How does an antibody hold a surface where greasy and charged side chains sit side by side? This site on MJ0287, an uncharacterized protein from Methanocaldococcus jannaschii, mixes phenylalanine and leucine with lysine, glutamate and asparagine. Burying the nonpolar groups is generally favorable, but any polar group that loses its water needs a new partner.

The target sequence: MRIPPPLSNNKNRNRRYKRSQFEVIFEILHIIKEGEQIKTRIMYAANLDWRNFSKYIDFLISNGFIKKNKEKFELTELGKKLYSSLYELFEIMNSKP

The starting antibody Fv: VH: QVQLQESGPGLVKPSETLSLTCTVSGFSIRKSLWHWVRQAPGKGLEWLGVINGLGLTNYNTPFTSRLTISVDTSKNQFSLKLSSVTAADTAVYYCARDREGTLEHWGQGTLVTVSS VL: EIVLTQSPDFQSVTPKEKVTITCRASQSVDEGLHWYQQKPDQSPKLLIKHANELESGIPSRFSGSGSGTDFTLTINSLEAEDAATYYCQQDDFTSLTFGQGTKLEIK

Co-folded model of the target and the binder:
């Protein structure tokens, strides 16, 4: 697992935070886990454009993390495992002494 | 043309580890999900587990303590290790490729006998 | 955990007859139910996917129906080469289960 170094002193950055690929994947899985199944609604909830959303969806389907049934997306058992692992990772990263 | 071929020892002693490899040709192992299924002589099909190209697995519950499935992308192979085998593990073992929840491509199967 | 129960376990049938095999799931699987044929000493072969979609290259005498918990495989006008064991399978989103099998023999 590679974690980017913190940007502790960069006050001149655009205030809009750019999510890592793992953060985006986690958010997509979370949206689906919470019951959103429709492609365009998931895309808007994840704040993604169509091109980037399509790449994430293709990755998630091809690796068996989500399944498309008719036009509805659902988490698979592998998808639930990935979600739990990412959740745990982000809990660790947010856990400070 | 996608082809799967099981390989490994056909005879394993009780209490030892059963080890099999499935070699995939005609398709990248990174791009799909891969299953192990077994069939004891005269019995039905029994799903063992699945692995994706990233190495994440899901195992059938009775096997979670004994089963390991792994992938070697450099060799385009995935493998099965089943520890602490008994005569009940004697079966034909199949590898198969998942497509949209179906097992579309199967290996020819290999018989593994657990005997002293 | 989803259990698939097939009926019958065994059936002896005459060529040209219509054969019906059922599969019952312990919970709804919507249309996520698939059928396989296995002849002696051969690997299973996919026949029907997603309850009613005939796999490419499978004869049209095979058909599937059902949704939810109750599913049927039908062979219209049985051929001698259809003597085999038939399995239903659900995928439970990367957690698979097979039915116990239905063996068809020719009288």
């Amino acid at each position: 697992m590679r974690i980017p170094p913190p940007l502790s002193n960069n006050k001149n950055r655009n205030r809009r935070y750019k999510r890592s690929q793992f953060e985006v994947i986690f958010e997509i899985l979370h949206i689906i886990k919470e019951g959103e199944q429709i492609k365009t609604r998931i895309m808007y909830a994840a704040n993604l454009d169509w091109r980037n959303f399509s790449k994430y969806i293709d990755f998630l389907i091809s690796n068996g993390f989500i399944k498309k049934n008719k036009e509805k997306f659902e988490l698979t058992e592998l998808g639930k495992k990935l979600y739990s692992s990412l959740y745990e990772l982000f809990e660790i990263m947010n856990s400070k002494p | 043309q996608v082809q799967l071929q099981e390989s490994g020892p056909g005879l394993v002693k009780p209490s030892e580890t059963l080890s099999l490899t499935c070699t995939v040709s005609g398709f990248s192992i990174r791009k799909s999900l891969w299953h192990w299924v077994r069939q004891a002589p005269g019995k039905g099909l029994e799903w063992l587990g699945v692995i994706n190209g990233l190495g994440l697995t899901n195992y059938n519950t009775p096997f979670t303590s004994r089963l390991t499935i792994s992938v070697d992308t450099s060799k385009n192979q995935f493998s099965l290790k089943l520890s602490s085998v008994t005569a009940a593990d004697t079966a034909v073992y199949y590898c198969a490729r998942d497509r949209e929840g179906t097992l579309e491509h199967w290996g020819q199967g290999t018989l593994v006998t657990v005997s002293s | 955990e989803i259990v698939l129960t097939q009926s019958p376990d065994f059936q002896s049938v005459t060529p040209k007859e219509k054969v019906t095999i059922t599969c019952r799931a312990s919970q709804s699987v919507d249309e996520g139910l698939h059928w396989y044929q296995q002849k002696p000493d051969q690997s299973p072969k996919l026949l029907i996917k997603h309850a009613n979609e005939l796999e490419s290259g499978i004869p049209s005498r095979f058909s599937g129906s059902g949704s939810g918990t109750d599913f049927t495989l039908t062979i219209n006008s049985l051929e001698a080469e259809d003597a085999a064991t038939y399995y239903c399978q659900q995928d439970d989103f990367t957690s698979l289960t097979f039915g116990q099998g239905t063996k068809l023999e020719i009288k």

All structures and binding effects here are computed, and it would take experiments to confirm them. Residues are numbered sequentially along each chain, without an antibody numbering scheme. Each variant is made from, and compared with, the best design so far, called the template.

## Variant 1: two leucines

What happens on changing heavy-chain leucine 33 to valine and leucine 56 to isoleucine?

Result: Predicted affinity increases. Heavy-chain Ile56 keeps the leucine's contact with target Phe65 and adds Leu78 and Lys81, while the shorter heavy-chain Val33 rests against target Asn63 instead of Gly64. Both new side chains branch closer to the backbone, which may fit this surface better, though their contributions cannot be separated. Both edits enter the template.

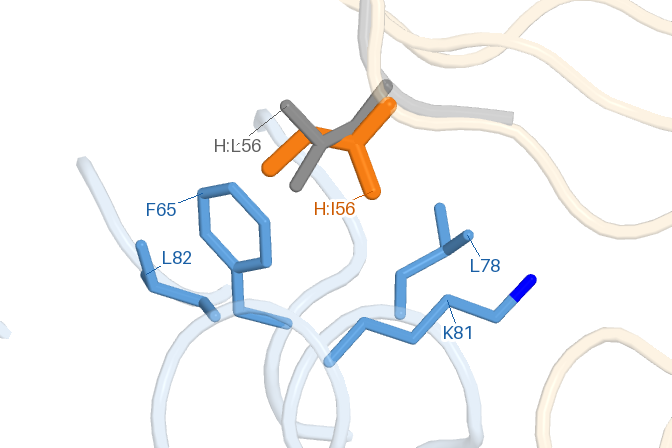
Heavy-chain leucine 56 to isoleucine, with the old side chain gray, the new one orange, and target Phe65, Leu78, Lys81 and Leu82 blue. Only one of the repeated predictions is pictured each time, with dashes for its possible hydrogen bonds; the description keeps to bonds found in a majority of the models.

## Variant 2: a charge and a hydroxyl

What comes of light-chain asparagine 52 to aspartate with phenylalanine 93 to serine?

Result: This variant is expected to be a stronger binder. Light-chain position 52, previously without a steady partner, now forms a salt bridge with target Lys70. Light-chain Ser93 gives up the ring's packing against target Glu74 and Leu75 but hydrogen-bonds to the Leu75 backbone, keeping the Thr76 contact and the backbone bond to Glu77. Either new polar pairing could explain the gain, and both edits are carried forward.

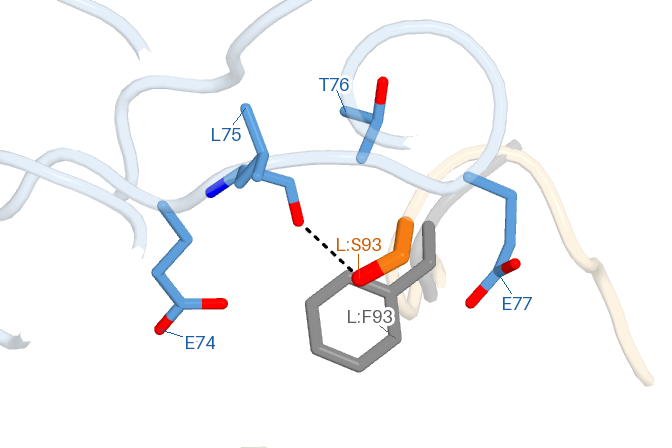
Light-chain phenylalanine 93 to serine, beside target Glu74, Leu75, Thr76 and Glu77.

## Variant 3: the first loop of each chain

How does heavy-chain arginine 30 to lysine fare with light-chain glycine 32 to serine?

Result: It ranks about the same, so the template stays. Light-chain Ser32 hydrogen-bonds to target Lys67 and Asn69, where glycine only grazes Asn69. Heavy-chain position 30 still just brushes target Asn63, and heavy-chain Asn52 loses contact with target Leu78. The new bonds may merely repay the cost of displacing water.

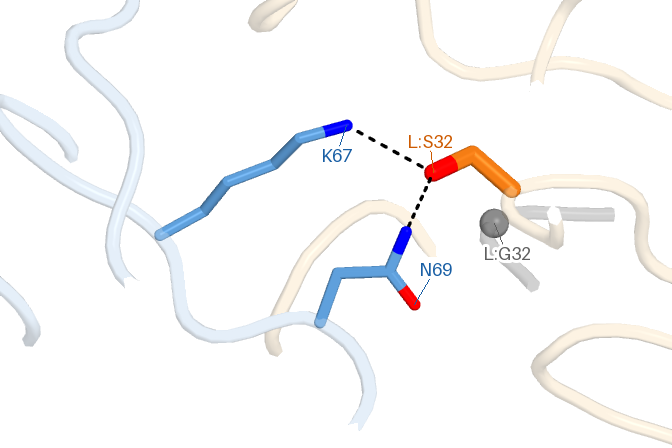
Light-chain glycine 32 to serine, with target Lys67 and Asn69.

## Variant 4: a lysine and two serines

What if heavy-chain threonine 102 to serine joins heavy-chain arginine 30 to lysine and light-chain glycine 32 to serine?

Result: Predicted affinity is essentially unchanged, and no edit is kept. Light-chain Ser32 makes the same two bonds, and heavy-chain Lys30 stays peripheral. Neither residue at heavy-chain 102 steadily touches the target, so the missing methyl group probably matters little.

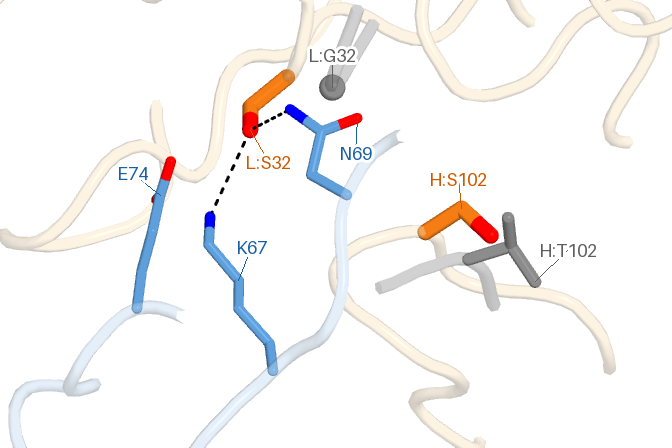
Light-chain glycine 32 to serine and heavy-chain threonine 102 to serine, with target Lys67, Asn69 and Glu74.

## Variant 5: a tyrosine in CDR-H3

What does heavy-chain arginine 99 to tyrosine do alongside light-chain glycine 32 to serine?

Result: The variant ranks level with the template, which stands. Heavy-chain 99 has no steady target contact before or after. Light-chain Ser32 forms its two bonds and light-chain His50 engages target Asn69 and Lys70. Losses may offset this: light-chain Glu53 drops its salt bridge to target Lys70, and heavy-chain Leu54 leaves target Phe59.

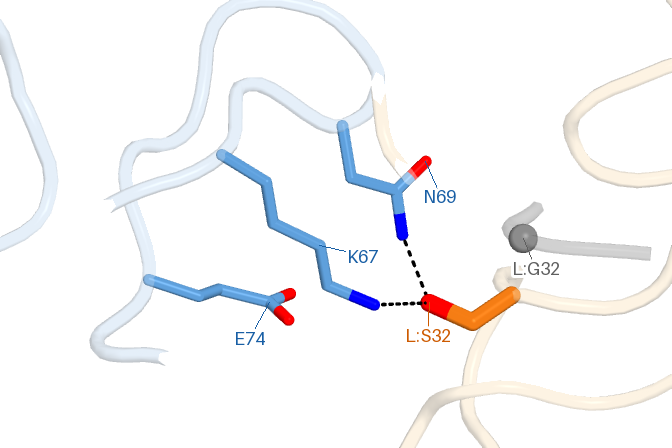
Light-chain glycine 32 to serine, near target Lys67, Asn69 and Glu74.

## Variant 6: an amide in CDR-H3

And heavy-chain aspartate 98 to asparagine with light-chain glycine 32 to serine?

Result: Expected affinity holds steady, as does the template. Neither acid nor amide at heavy-chain 98 has a lasting target contact. Light-chain Ser32 again bonds to target Lys67 and Asn69, and light-chain His50 gains a backbone hydrogen bond with target Lys70. Against that, the heavy chain loses packing with target Phe59 and Lys81, and light-chain Asp92 nears the similarly charged target Glu77.

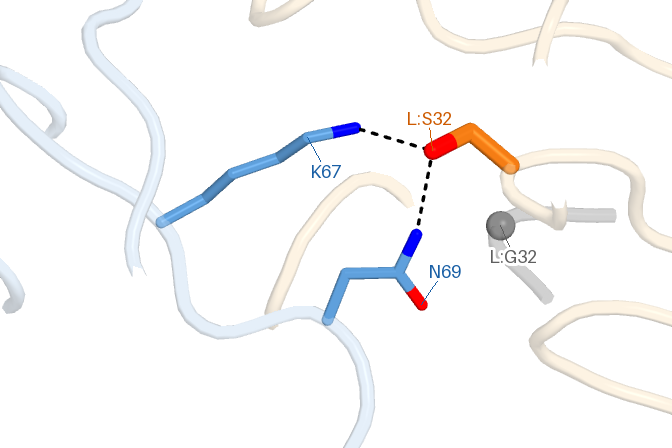
Target Lys67 and Asn69 beside light-chain glycine 32 to serine.

## Variant 7: two starting residues

What follows from heavy-chain isoleucine 56 to leucine and light-chain serine 93 to phenylalanine?

Result: Predicted affinity decreases, and both edits are dropped. Heavy-chain Leu56 touches target Phe65 and Leu78 but misses Lys81. Light-chain Phe93 adds packing against target Lys67 and Glu74, yet has no hydroxyl for the Leu75 backbone. The salt bridge from light-chain Asp52 to target Lys70 also goes, and the ring apparently cannot make up for these losses.

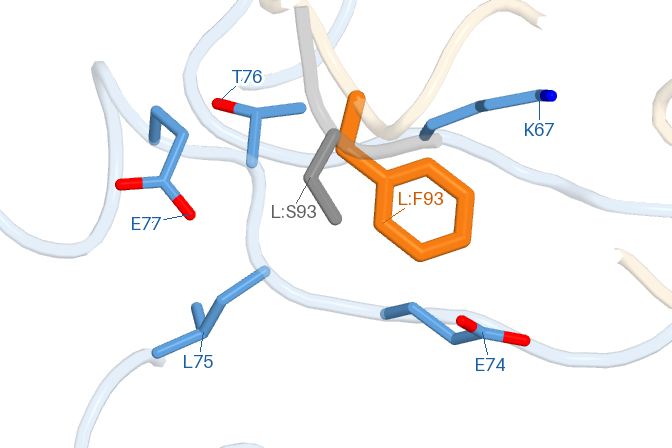
Light-chain serine 93 to phenylalanine, with target Lys67 and Glu74 through Glu77.

## Variant 8: an amide and a ring

How about heavy-chain isoleucine 56 to asparagine with light-chain serine 93 to phenylalanine?

Result: This ranks far worse and is discarded. No reliable binding pose emerges, so the new contacts are unknown. Asparagine is plausibly a poor substitute for isoleucine against target Phe65 and Leu78. Variant 7 differs only in having leucine there, which points to the amide as the source of the extra loss.

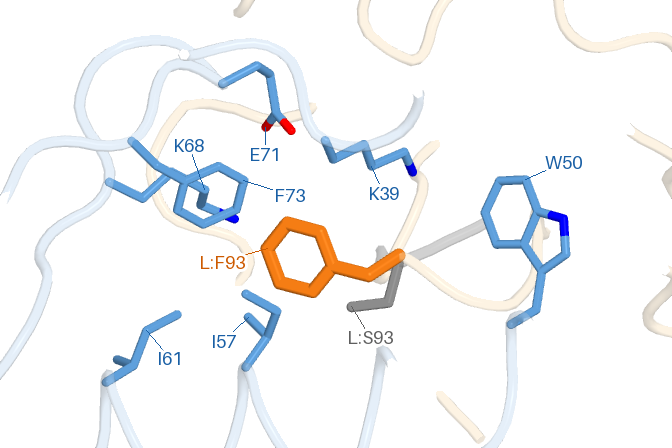
Light-chain serine 93 to phenylalanine, with the template laid onto the new pose near target Trp50, Ile57 and Phe73.

## Variant 9: an acid in CDR-H2

What is the effect of heavy-chain valine 33 to leucine and isoleucine 56 to aspartate?

Result: The pair is expected to reduce affinity sharply and is not kept. The template's residues lie against target Asn63, Phe65, Leu78 and Lys81, but their replacements cannot be placed with confidence. Although the lysine might seem a partner for aspartate, burying a charge beside nonpolar groups probably costs too much.

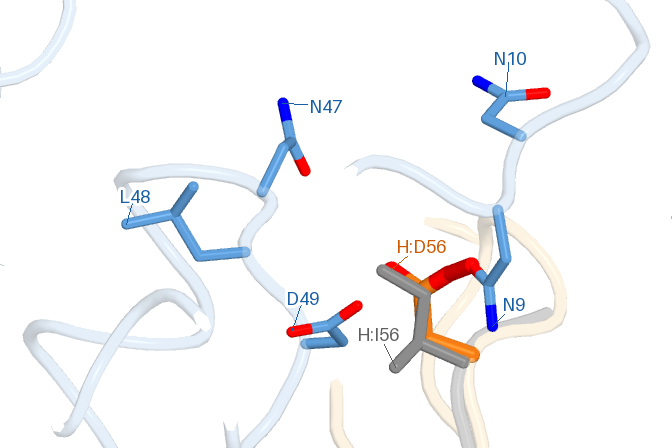
Heavy-chain isoleucine 56 to aspartate, with the template overlaid on the new pose near target Asn47, Leu48 and Asp49.

## Variant 10: three loops at once

What if heavy-chain valine 33 to leucine and isoleucine 56 to aspartate come with light-chain serine 93 to phenylalanine?

Result: A much weaker binder is expected, and the template stays. The pose is again uncertain. The ring offers no rescue, and it removes the hydroxyl that bonds to target Leu75.

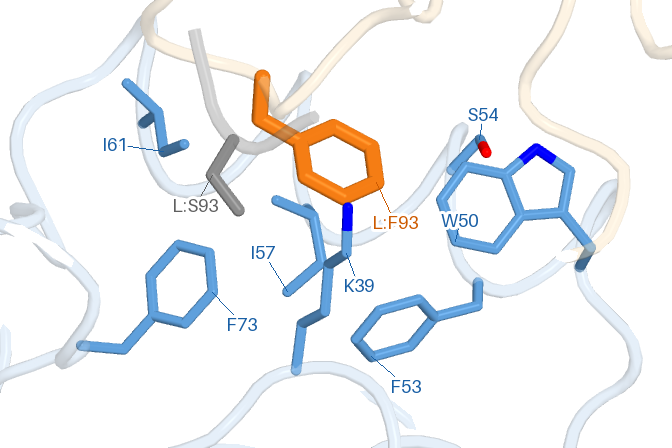
Light-chain serine 93 to phenylalanine, with the template superimposed on the new pose near target Trp50, Phe53 and Ile57.

## Variant 11: branching patterns

Where do heavy-chain valine 33 to isoleucine and isoleucine 56 to leucine lead?

Result: The variant ranks worse and is set aside. Heavy-chain Ile33 touches target Gly64 as well as Asn63, while heavy-chain Leu56 again misses target Lys81. Heavy-chain Leu54 also loses target Phe59. Both edits preserve nonpolar character, so shape is the likely issue.

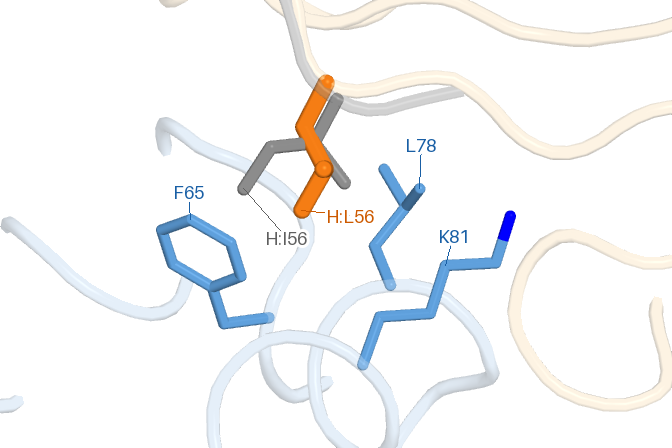
Heavy-chain isoleucine 56 to leucine, against target Phe65, Leu78 and Lys81.

## Variant 12: two phenylalanines

How do heavy-chain lysine 31 to phenylalanine and light-chain serine 93 to phenylalanine compare with the template?

Result: They are expected to reduce affinity, and neither is kept. Heavy-chain Phe31 only skims target Ser62 and Asn63, little more than the lysine does. Light-chain Phe93 again trades the bond to target Leu75 for packing. Target Lys70 gains a salt bridge with light-chain Glu31 but loses those with light-chain Asp52 and Glu53, probably an unfavorable exchange.

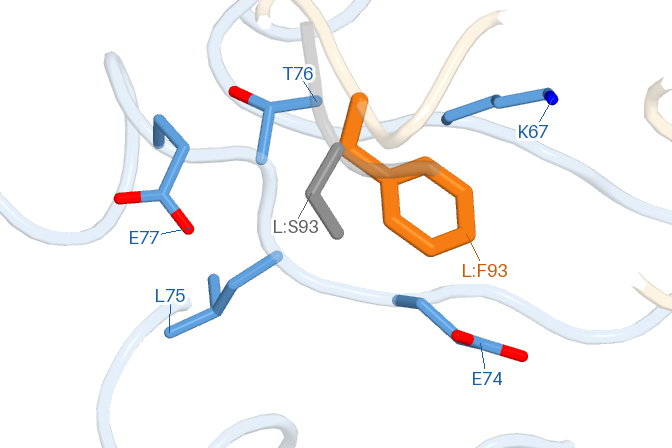
Light-chain serine 93 to phenylalanine, among target Lys67 and Glu74 through Glu77.

## Variant 13: neighbors in CDR-H3

What happens when heavy-chain aspartate 98 to asparagine and arginine 99 to tyrosine accompany light-chain glycine 32 to serine?

Result: Predicted affinity increases, and all three edits join the template. Light-chain Ser32 makes its familiar bonds to target Lys67 and Asn69. Light-chain His50 gains contact with target Lys70, while heavy-chain Ile56 loses target Lys81.

Heavy-chain 98 and 99 still have no steady target partner, so the contacts do not explain the gain. Variants 5 and 6 show that neither heavy-chain edit suffices with the serine. Perhaps removing the adjacent opposite charges together changes how the loop settles.

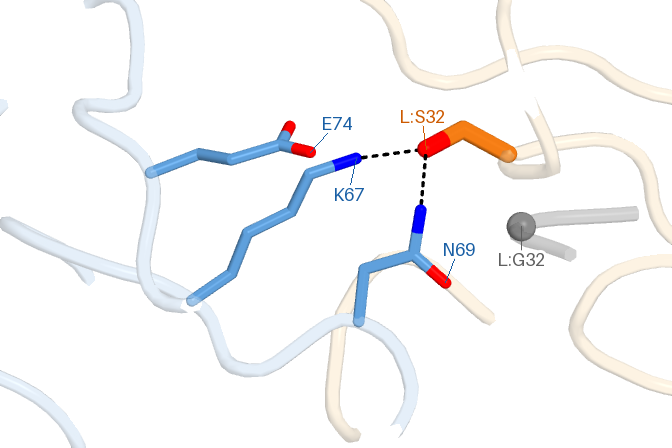
Light-chain glycine 32 to serine, with target Lys67, Asn69 and Glu74.

## Variant 14: one lysine out, one in

What about heavy-chain lysine 31 to asparagine with light-chain threonine 94 to lysine?

Result: Predicted affinity decreases steeply, leaving the template in place. There is no dependable pose, and the old residues only brush target Ser62 and Glu77, respectively, so lost contacts offer little explanation. A long, positive side chain may be hard to accommodate near this lysine-rich site, but either edit could be responsible.

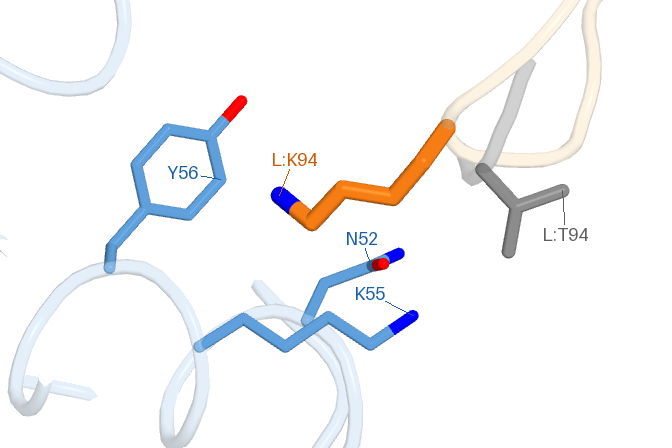
Light-chain threonine 94 to lysine, with the template laid onto the new pose near target Asn52, Lys55 and Tyr56.

## Variant 15: polarity and size

How does heavy-chain leucine 54 to asparagine combine with light-chain serine 32 to tryptophan and glutamate 53 to aspartate?

Result: The combination ranks far worse and is dropped. With no trustworthy pose, only the old contacts offer clues. Heavy-chain Leu54 covers target Phe59, Asn63 and Phe65, light-chain Ser32 bonds to target Lys67 and Asn69, and light-chain Glu53 leans on target Lys70. Added polarity, added bulk and shorter reach could disturb these in turn.

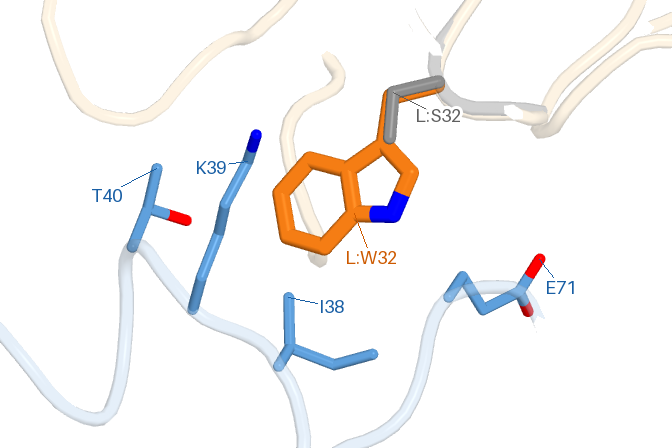
Light-chain serine 32 to tryptophan, with the template overlaid on the new pose near target Ile38, Lys39, Thr40 and Glu71.

## Variant 16: an indole in CDR-H2

What do heavy-chain leucine 54 to tryptophan and threonine 57 to aspartate bring?

Result: Expected affinity is about the same, so the template is retained. Heavy-chain Trp54 keeps target Phe59 and Asn63 and adds a hydrogen bond to the latter, but loses Phe65. Heavy-chain Ile56 picks up target Leu78, Lys81 and Leu82. Heavy-chain 57 still bonds to target Lys81 through its backbone, which may explain why a different side chain is tolerated.

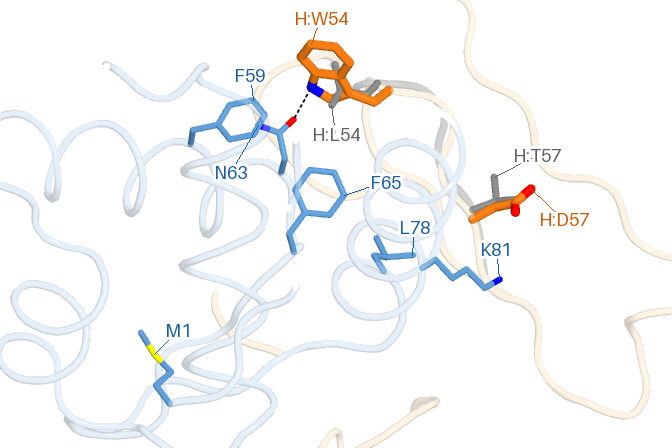
Heavy-chain leucine 54 to tryptophan and threonine 57 to aspartate, with target Phe59, Asn63, Phe65, Leu78 and Lys81.

## Variant 17: neighbors in CDR-H1

What results from heavy-chain valine 33 to leucine and tryptophan 34 to leucine?

Result: This is expected to be a weaker binder and is not adopted. Heavy-chain 33 shifts from target Asn63 to Gly64, and heavy-chain Ser32 loses its backbone bond with target Ser62. Target Lys67 switches from light-chain Asp91 to Asp92, and a new salt bridge from heavy-chain Lys31 to target Asp58 apparently falls short of compensating. Heavy-chain 34 has no steady target contact either way, though the tryptophan may support the loop from within.

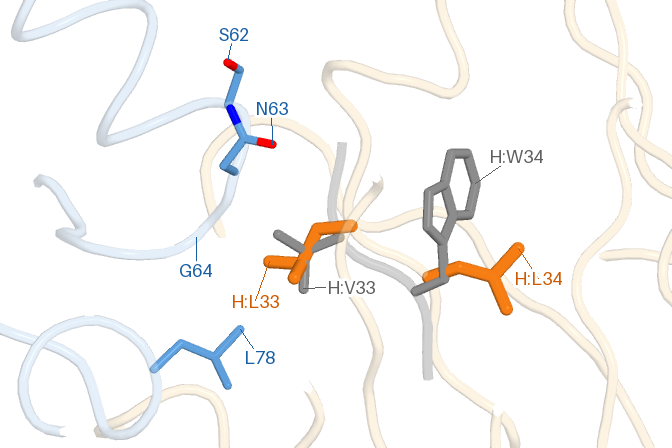
Heavy-chain valine 33 to leucine and tryptophan 34 to leucine, with target Ser62, Asn63, Gly64 and Leu78.

## Variant 18: one longer, one shorter

How does heavy-chain valine 33 to leucine fare with leucine 54 to alanine?

Result: Predicted affinity decreases greatly, and the template stands. Heavy-chain Ala54 loses target Phe59 and Phe65 and scarcely reaches Asn63. Heavy-chain Leu33 again moves to target Gly64, and light-chain Ser32 loses its bond to target Lys67. The drop exceeds that of variant 17, suggesting that a methyl group is too small to cover the aromatic patch.

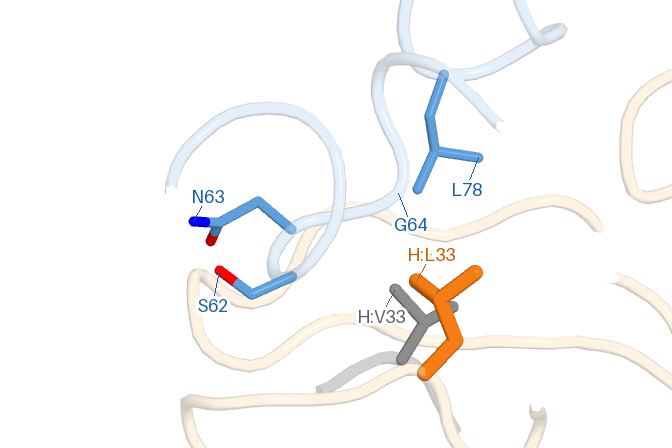
Heavy-chain valine 33 to leucine, beside target Ser62, Asn63, Gly64 and Leu78.

## Variant 19: a pair in CDR-H2

What happens with heavy-chain leucine 54 to alanine and isoleucine 56 to asparagine?

Result: The variant ranks far worse, and neither edit is kept. Its pose is too uncertain to interpret. Both template residues touch target Phe65, so shrinking one and making the other polar probably removes much of the hydrophobic contact.

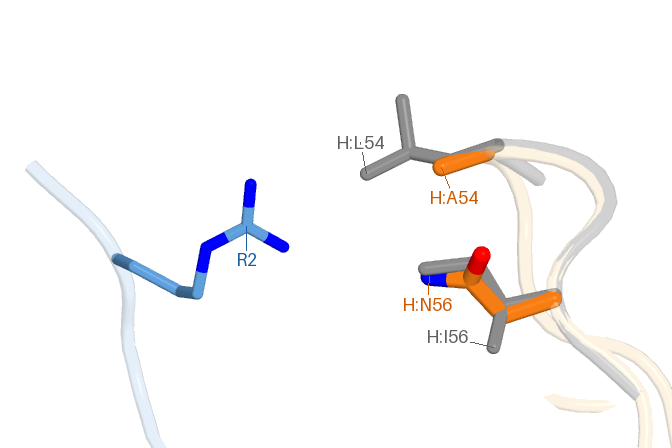
Heavy-chain leucine 54 to alanine and isoleucine 56 to asparagine, with the template laid onto the new pose near target Arg2.

## What this target wants

The best design is variant 13: VH: QVQLQESGPGLVKPSETLSLTCTVSGFSIRKSVWHWVRQAPGKGLEWLGVINGLGITNYNTPFTSRLTISVDTSKNQFSLKLSSVTAADTAVYYCARNYEGTLEHWGQGTLVTVSS VL: EIVLTQSPDFQSVTPKEKVTITCRASQSVDESLHWYQQKPDQSPKLLIKHADELESGIPSRFSGSGSGTDFTLTINSLEAEDAATYYCQQDDSTSLTFGQGTKLEIK

It carries heavy-chain Val33, Ile56, Asn98 and Tyr99, plus light-chain Ser32, Asp52 and Ser93. It ranks far better than the start, with a moderately confident predicted interface.

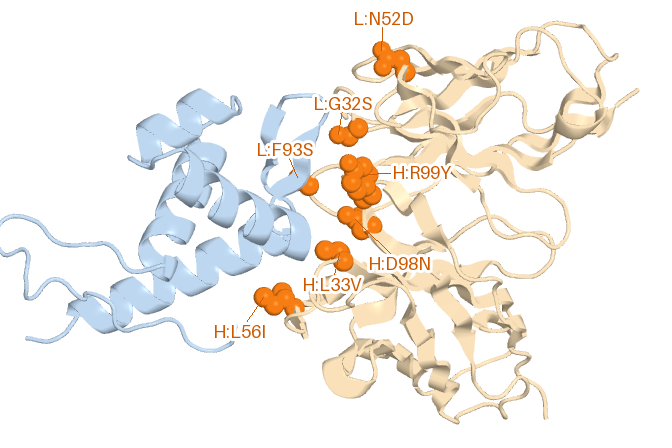
The final complex, with the target pale blue, the binder pale orange, and side chains that differ from the start as orange spheres.

Because edits come in groups, preferences at single positions are inferences. On the heavy chain, the predictions favor hydrophobic cover for target Phe59 and Phe65: leucine at 54, where tryptophan also appears tolerated, and isoleucine at 56. They favor compact Val33 and Asn52 against target Asn63, with backbone hydrogen bonds to target Ser62 and Lys81. Heavy-chain Asn98 and Tyr99 are favored together, at least alongside light-chain Ser32.

On the light chain, the predictions favor small polar or acidic partners: Asp91 for target Lys67, Asp52 for target Lys70, Ser32 for target Lys67 and Asn69, and Ser93 near the target Leu75 backbone.

They disfavor variants with alanine or asparagine at heavy-chain 54, asparagine or aspartate at heavy-chain 56, or leucine or isoleucine at heavy-chain 33, as well as those with light-chain Trp32, Phe93 or Lys94. The favored binder keeps the target's aromatic patch covered and meets the neighboring lysines with acids and hydroxyls.